# Fitting a nanobody to YraA

A phenylalanine on one helix of the cysteine protease YraA is the landmark of this binding site, which extends over neighbouring loops and strands. We edit a nanobody against it, comparing each trial with the working design, the best so far. Every structure and binding verdict here comes from computer prediction, with nothing measured.

Target: MNKVLIIVGDATETVDTLYPIFRLQEDGFQPVVAAPEKRTYQMVMHQVRPGWTITKEWEGYTIDADIAFKDIREEEYVGIFFSGGRAPEYIREDKDLIRITQHFFDTNKPIASVCHGVEIPARADRVRGRKMATVAKCKFELEICGGTYVNEPCVIDGNLVSGRTYHDHGSYIGPWIKMLIAAREKAKK

Starting nanobody: QVQLVESGGGLVQPGGSLRLSCAASGSVTLDGFVGWYRQAPGEQRESVASMNADGRTYYADSVKGRFTISRDNAKNTVALQMNSLKPEDTAVYYCHASIIQRERFRQYWGQGTQVTVSS

Structure prediction before any mutation:
Amino acid sequence: MNKVLIIVGDATETVDTLYPIFRLQEDGFQPVVAAPEKRTYQMVMHQVRPGWTITKEWEGYTIDADIAFKDIREEEYVGIFFSGGRAPEYIREDKDLIRITQHFFDTNKPIASVCHGVEIPARADRVRGRKMATVAKCKFELEICGGTYVNEPCVIDGNLVSGRTYHDHGSYIGPWIKMLIAAREKAKK
Amino acid sequence: QVQLVESGGGLVQPGGSLRLSCAASGSVTLDGFVGWYRQAPGEQRESVASMNADGRTYYADSVKGRFTISRDNAKNTVALQMNSLKPEDTAVYYCHASIIQRERFRQYWGQGTQVTVSS
Repeated sequence: MNKVLIIVGDATETVDTLYPIFRLQEDGFQPVVAAPEKRTYQMVMHQVRPGWTITKEWEGYTIDADIAFKDIREEEYVGIFFSGGRAPEYIREDKDLIRITQHFFDTNKPIASVCHGVEIPARADRVRGRKMATVAKCKFELEICGGTYVNEPCVIDGNLVSGRTYHDHGSYIGPWIKMLIAAREKAKK
Repeated sequence: QVQLVESGGGLVQPGGSLRLSCAASGSVTLDGFVGWYRQAPGEQRESVASMNADGRTYYADSVKGRFTISRDNAKNTVALQMNSLKPEDTAVYYCHASIIQRERFRQYWGQGTQVTVSS
């Protein structure tokens, strides 16, 4: 089992998304870009500087979705990545994404989340009792859904690995890859 | 519409060799992440070998020492040299590429080429 879901939509953050895709390929995983529909999505570039109260946004790269949420058979995937940007604020309401998200939490499969990606498992009611990093402005949403905010570049809570922003990719993605490798080897048996 | 096109598959006896080649139709340059996957009847598709843009390679344990991935930038092709072939290597082999071009990220797959290792 080598397929890993990469959850995107319009206004998904480019750096959040592309680094995990290329990192997965280094270890023979197949990144599968998933979105509400099988079409081209416009991503964004986000920047936050010290002292700013808002995120600056530019047009990012485009990305083609490989599969629509409704067509996913979640049991075929070894892991999932929740990308950030603005996309989570609306795709989190997709009933198929909720089903898919709950599967990875309920089956204890490797999960990674960064930035606003937290909004998806929070909406799926699967963050209760879980520790997560996220971008500071999502602390309230995580906590009101019963999760615990941890301001660290890498937070590991069982099968759930999280970072705050794409600047943390170098800290939290490695541990997630190790979990994926272990899950792949276990599935061979 | 860009498509990856595999060639070099066929029937070979155990212990034999085959060289698979992959070329892109259209204007795509194979300068990003490239790889080979395979799917045997009744099994899920698995990664066999891959190469990132700077030449770093990955090999599945089942093919290490027997298979070699290479890239020819002048021909815009990717190849898989398969030596010491075993019946277990029988599968459809797919070329794959992950490319950033003109501010677009795209994944490309070939339609596959059959490799059969049999007496």

Residues are numbered sequentially along each chain, without an antibody numbering scheme. All edits are to the binder.

## Trial 1: F105V

Q: Would F105V help or hurt the interaction with the target?

A: Hurt, and badly, the prediction says. In CDR3, F105 nestles against the target's L18, I21, F22 and I63, and its backbone hydrogen-bonds to that of target T62. With valine, no reliable complex emerges. It is probably too short to cover this hydrophobic patch.

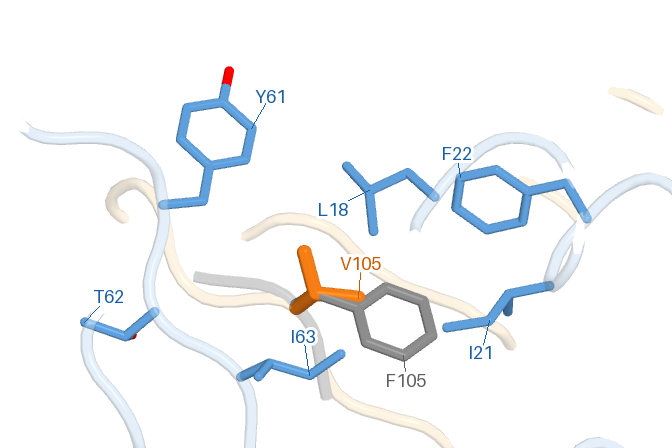
F105V near target L18, I21, F22 and I63, with the old side chain gray, the new one orange and target residues blue. Only one of the repeated predictions is pictured each time, with dashes for its possible hydrogen bonds; only those that persist from model to model count as bonds in the text.

## Trial 2: F33K

Q: Suppose F33K were present. Would the nanobody become a poorer binder?

A: Yes, a far poorer one in the model. F33, in CDR1, rests on the target's F22 and Q25, while the lysine variant has no dependable placement. A charge is likely costly to bury beside an aromatic ring.

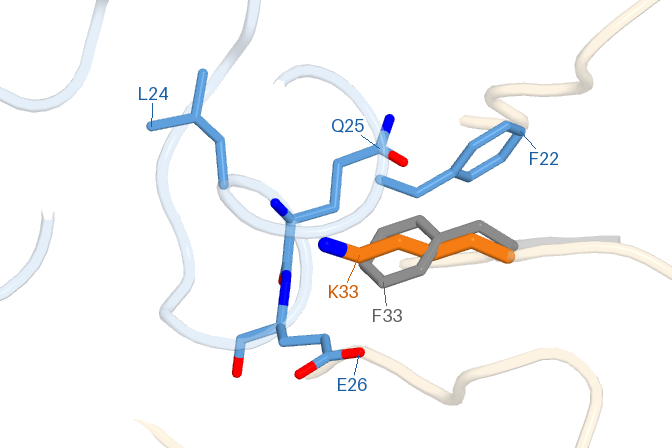
F33K laid onto the earlier design's pose, near target F22 and Q25.

## Trial 3: Q107E

Q: Does Q107E cost us anything in binding?

A: Yes, much of the predicted binding is lost. Q107, in CDR3, hydrogen-bonds to the target's D66 and P31 backbone. Glutamate leaves the pose uncertain, plausibly because it cannot donate those bonds and would repel the aspartate.

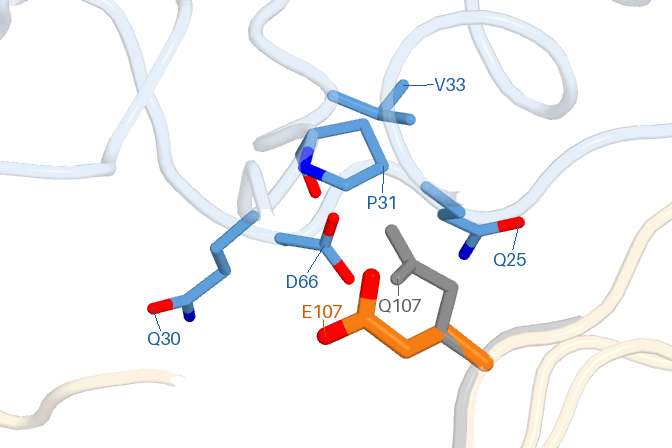
Q107E laid onto the earlier design's pose, near target P31 and D66.

## Trial 4: Q101E

Q: Should we worry that Q101E might spoil binding?

A: Yes, binding is predicted to worsen. Q101, in CDR3, has no lasting contact with the target, yet glutamate here makes the complex doubtful. Contacts don't explain this, though extra negative charge may be unwelcome near an acidic site.

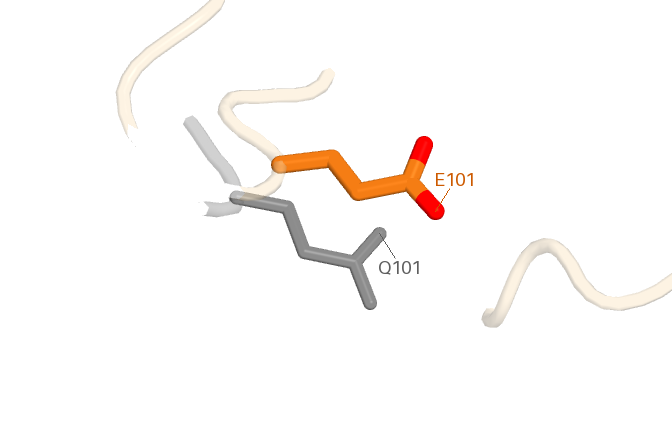
Q101E, with no target residue close enough to be drawn.

## Trial 5: N52D

Q: Would N52D strengthen or weaken the interaction?

A: Weaken it, by prediction. N52, in CDR2, only grazes the target's E26, and the aspartate variant finds no convincing fit. Repulsion between the two carboxylates is a reasonable guess.

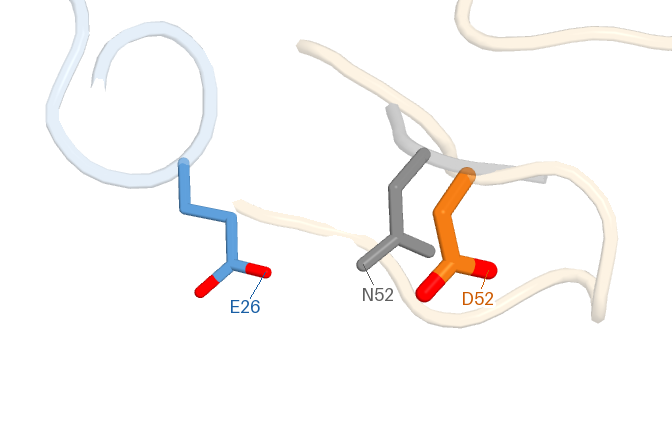
N52D beside target E26.

## Trial 6: R106D

Q: With R106D in place, would this be a poorer binder?

A: Yes, the model expects a poorer one. R106, in CDR3, hydrogen-bonds to the target's T62 and lies against its D64, forming a salt bridge. Aspartate gives no trustworthy pose, presumably because attraction to D64 becomes repulsion.

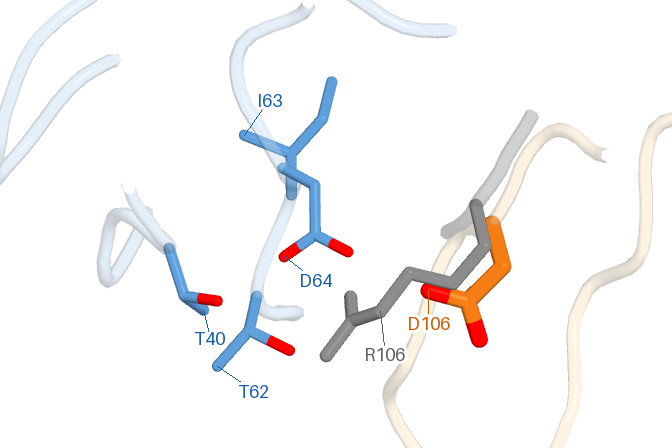
R106D near target T62 and D64.

## Trial 7: R56E

Q: Does R56E carry a cost in binding?

A: Yes, computed binding drops. R56, in CDR2, just brushes the target's E26, and with glutamate the complex is unresolved. Charges act at a distance, so even a light contact may be sensitive to reversal.

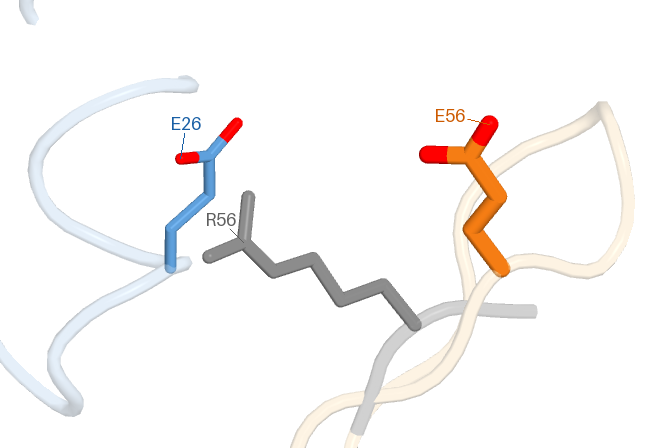
R56E beside target E26.

## Trial 8: F33L

Q: Is there reason to fear that F33L wrecks binding?

A: No, it is predicted to enhance it. Leucine keeps this CDR1 position against the target's F22 and Q25. A smaller side chain that stays uncharged, unlike lysine, may settle in more easily. F33L enters the working design.

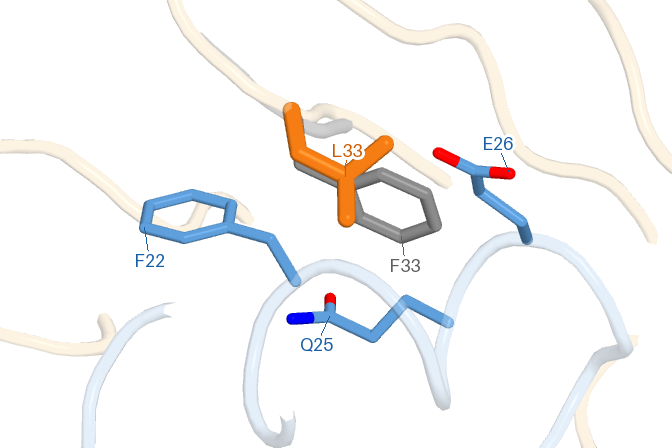
F33L near target F22, Q25 and E26.

## Trial 9: S98V

Q: Would S98V help or hurt?

A: Hurt, by a wide predicted margin. In the working design, S98 of CDR3 touches the target's F22 and hydrogen-bonds to its Q25. Valine yields no credible complex. It lacks the hydroxyl and adds a branch, and either could matter.

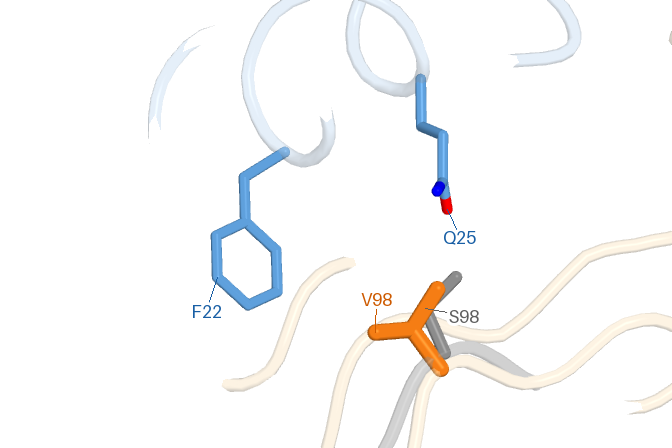
S98V near target F22 and Q25.

## Trial 10: S98F

Q: Suppose we made S98F. Would binding be poorer?

A: Yes, far poorer as modelled. A ring might seem a natural partner for the target's F22, but it removes the serine's bond to target Q25, and the pose becomes unreliable. There may be no room for it.

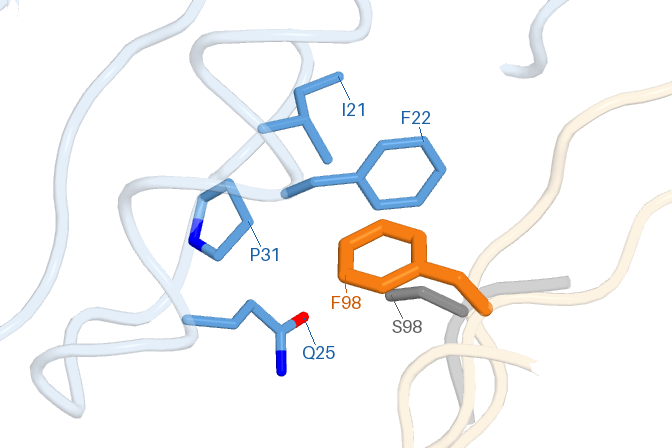
S98F near target I21, F22, Q25 and P31.

## Trial 11: E103Q

Q: Does E103Q cost us any binding?

A: No, it gains predicted binding. Like the glutamate, Q103 in CDR3 leans on the target's Y61 and pairs backbone to backbone with its T62. Next door, binder R104 gains a hydrogen bond to target T40. Shedding a negative charge may suit this acidic surface. The working design now carries F33L/E103Q.

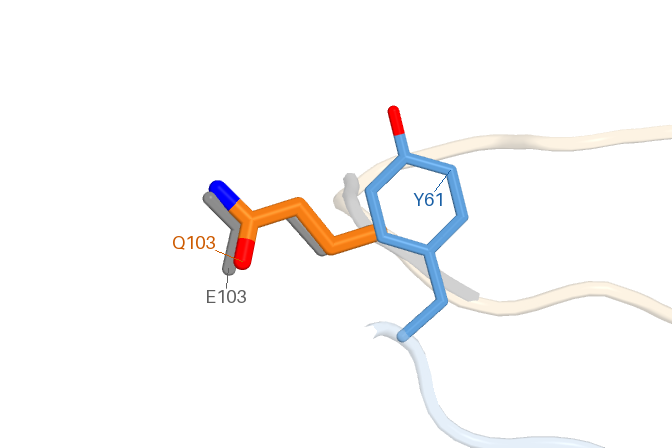
E103Q beside target Y61.

## Trial 12: L33T

Q: Should we worry about what L33T does to binding?

A: No, it is expected to enhance it greatly. Threonine meets the same target residues as leucine, F22 and Q25, so the contacts don't account for the gain. Phenylalanine, leucine and threonine do improve in order of shrinking size, which suggests a tight space. The working design becomes F33T/E103Q.

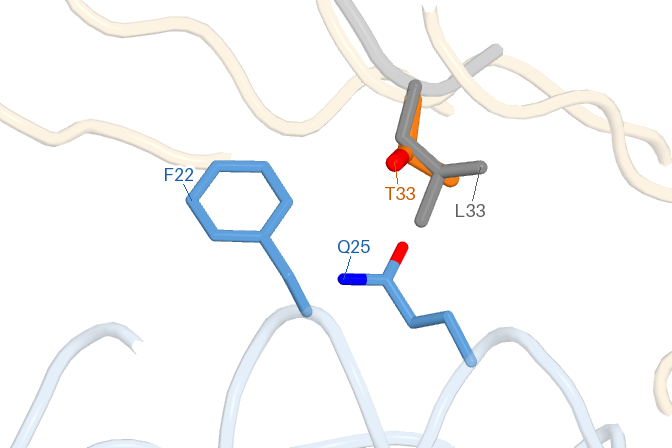
L33T near target F22 and Q25.

## Trial 13: S50G

Q: Would S50G help or hurt the interaction?

A: Hurt, according to the prediction. S50, in CDR2, hydrogen-bonds to the backbone of the target's Q25, whereas glycine makes no persistent contact. The missing hydroxyl is the likely cause.

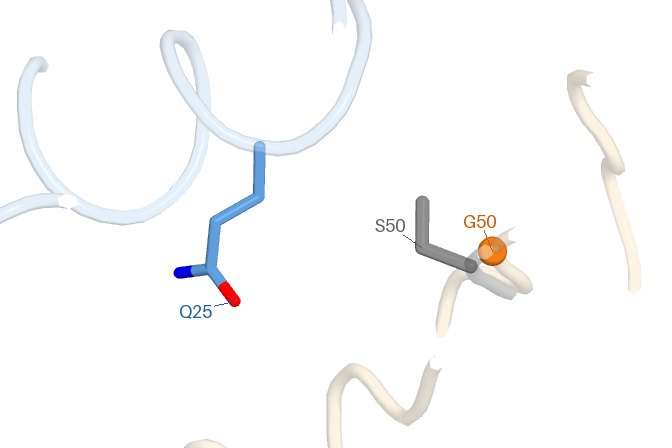
S50G beside target Q25.

## Trial 14: S98Y

Q: Suppose S98Y were present. Would we have a poorer binder?

A: Yes, a much poorer one is predicted. Serine's contacts with the target's F22 and Q25 give way to an uncertain pose. Tyrosine has a hydroxyl, but holds it far from the backbone. With valine and phenylalanine also losing, this spot seems to need something small and polar.

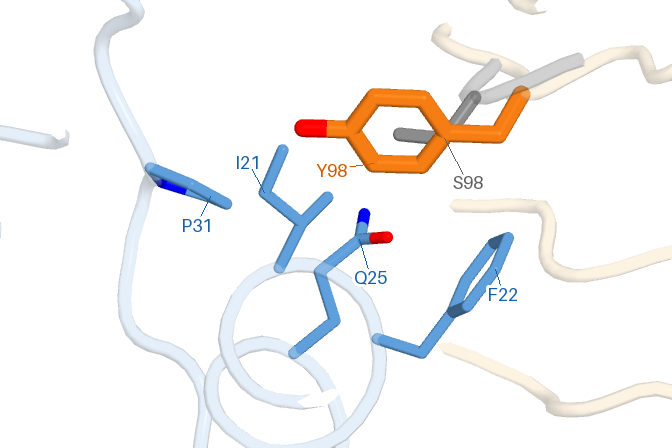
S98Y near target I21, F22, Q25 and P31.

## Trial 15: R104E

Q: Does R104E cost anything in binding?

A: Yes, modelled binding falls. R104, in CDR3, hydrogen-bonds to the target's T40 and forms a salt bridge with its D64. Glutamate merely skims target Y61 and T62. Binder F105 also loses a backbone bond to D64, while binder R106 gains a hydrogen bond to T62. Reversing the charge probably unsettles the loop beside D64.

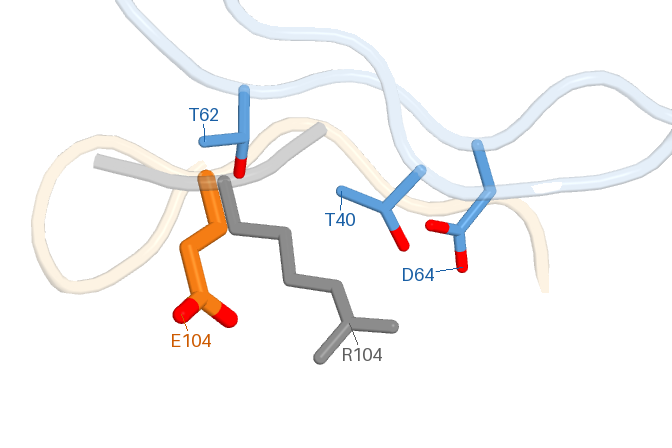
R104E near target T40, T62 and D64.

## Trial 16: Y58M

Q: Might Y58M wreck binding?

A: Yes, binding is predicted to worsen sharply. Y58, in CDR2, spans the target's E26, D27 and G28, but methionine reaches only E26. Three other binder residues lose contacts: Y37 with target Q30, S50 with the target Q25 backbone, and S98 with target F22. The broad ring may brace the whole interface.

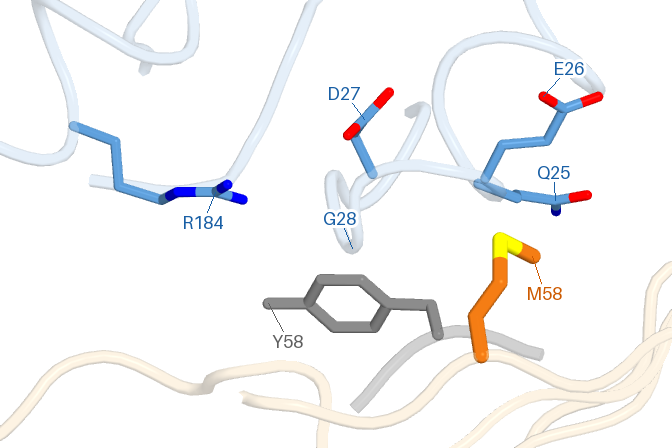
Y58M near target E26, D27 and G28.

## Trial 17: I100V

Q: Would I100V help or hurt?

A: Neither, really, as far as the prediction can tell. Both side chains at this CDR3 position lie against the target's F22 and Y61, so the extra methyl group seems dispensable. The working design keeps isoleucine.

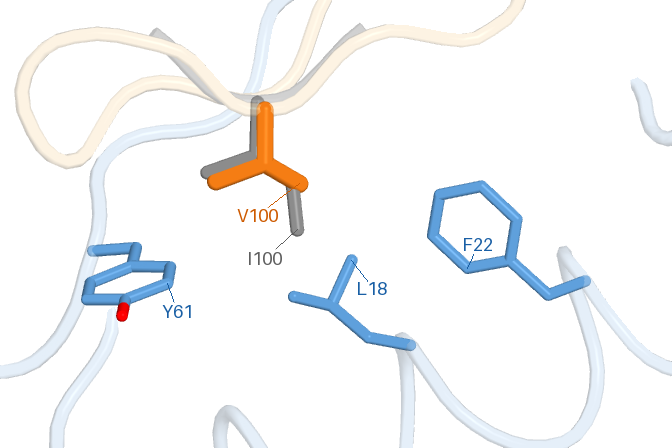
I100V near target L18, F22 and Y61.

## Trial 18: S50F

Q: Suppose S50F were made. Would the binder be poorer?

A: Yes, far poorer in the model. Phenylalanine presses on the target's Q25 and E26 but gives up serine's bond to the Q25 backbone. Framework Y37 of the binder gains a hydrogen bond to the backbone of target F29, which doesn't compensate. Glycine and phenylalanine both lack the hydroxyl, and the ring may add crowding.

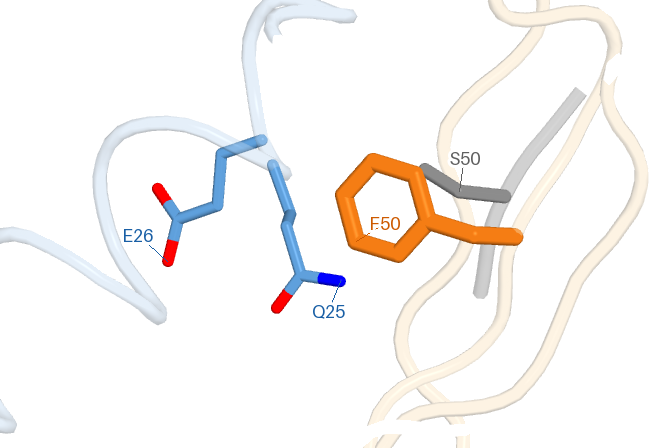
S50F near target Q25 and E26.

## What this target wants

The best design overall is F33T/E103Q. It is predicted to bind far better than the start, with a confidently modelled interface.

Final nanobody: QVQLVESGGGLVQPGGSLRLSCAASGSVTLDGTVGWYRQAPGEQRESVASMNADGRTYYADSVKGRFTISRDNAKNTVALQMNSLKPEDTAVYYCHASIIQRQRFRQYWGQGTQVTVSS

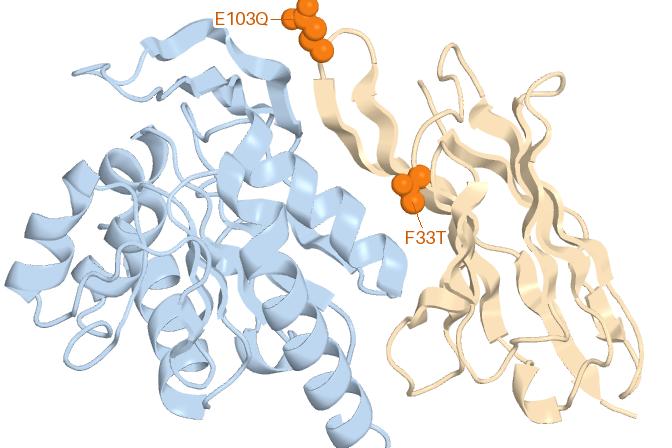
The final complex, with the target pale blue, the binder pale orange and the side chains that differ from the start as orange spheres.

The predictions favor large rings at two binder positions: F105 on the hydrophobic patch around target F22, and Y58 across target E26 to G28. Binder position 100 accepts isoleucine or valine against target F22 and Y61.

Around target Q25, they favor small side chains. Threonine does best of those tried at binder position 33, and the serines at 50 and 98 supply hydrogen bonds that no tested replacement makes up for.

Toward the target's acids, they favor positive charges and hydrogen-bond donors. In the final model, binder R104 and R106 pair with target D64, binder N52 and R56 engage target E26, and binder Q107 bonds to target D66. Neutral glutamine is preferred to glutamate at binder position 103.

The things to avoid, on these predictions, are giving up either ring, putting lysine at 33, crowding or removing the two serines, and adding acidic residues, which lowers predicted binding wherever it is tried.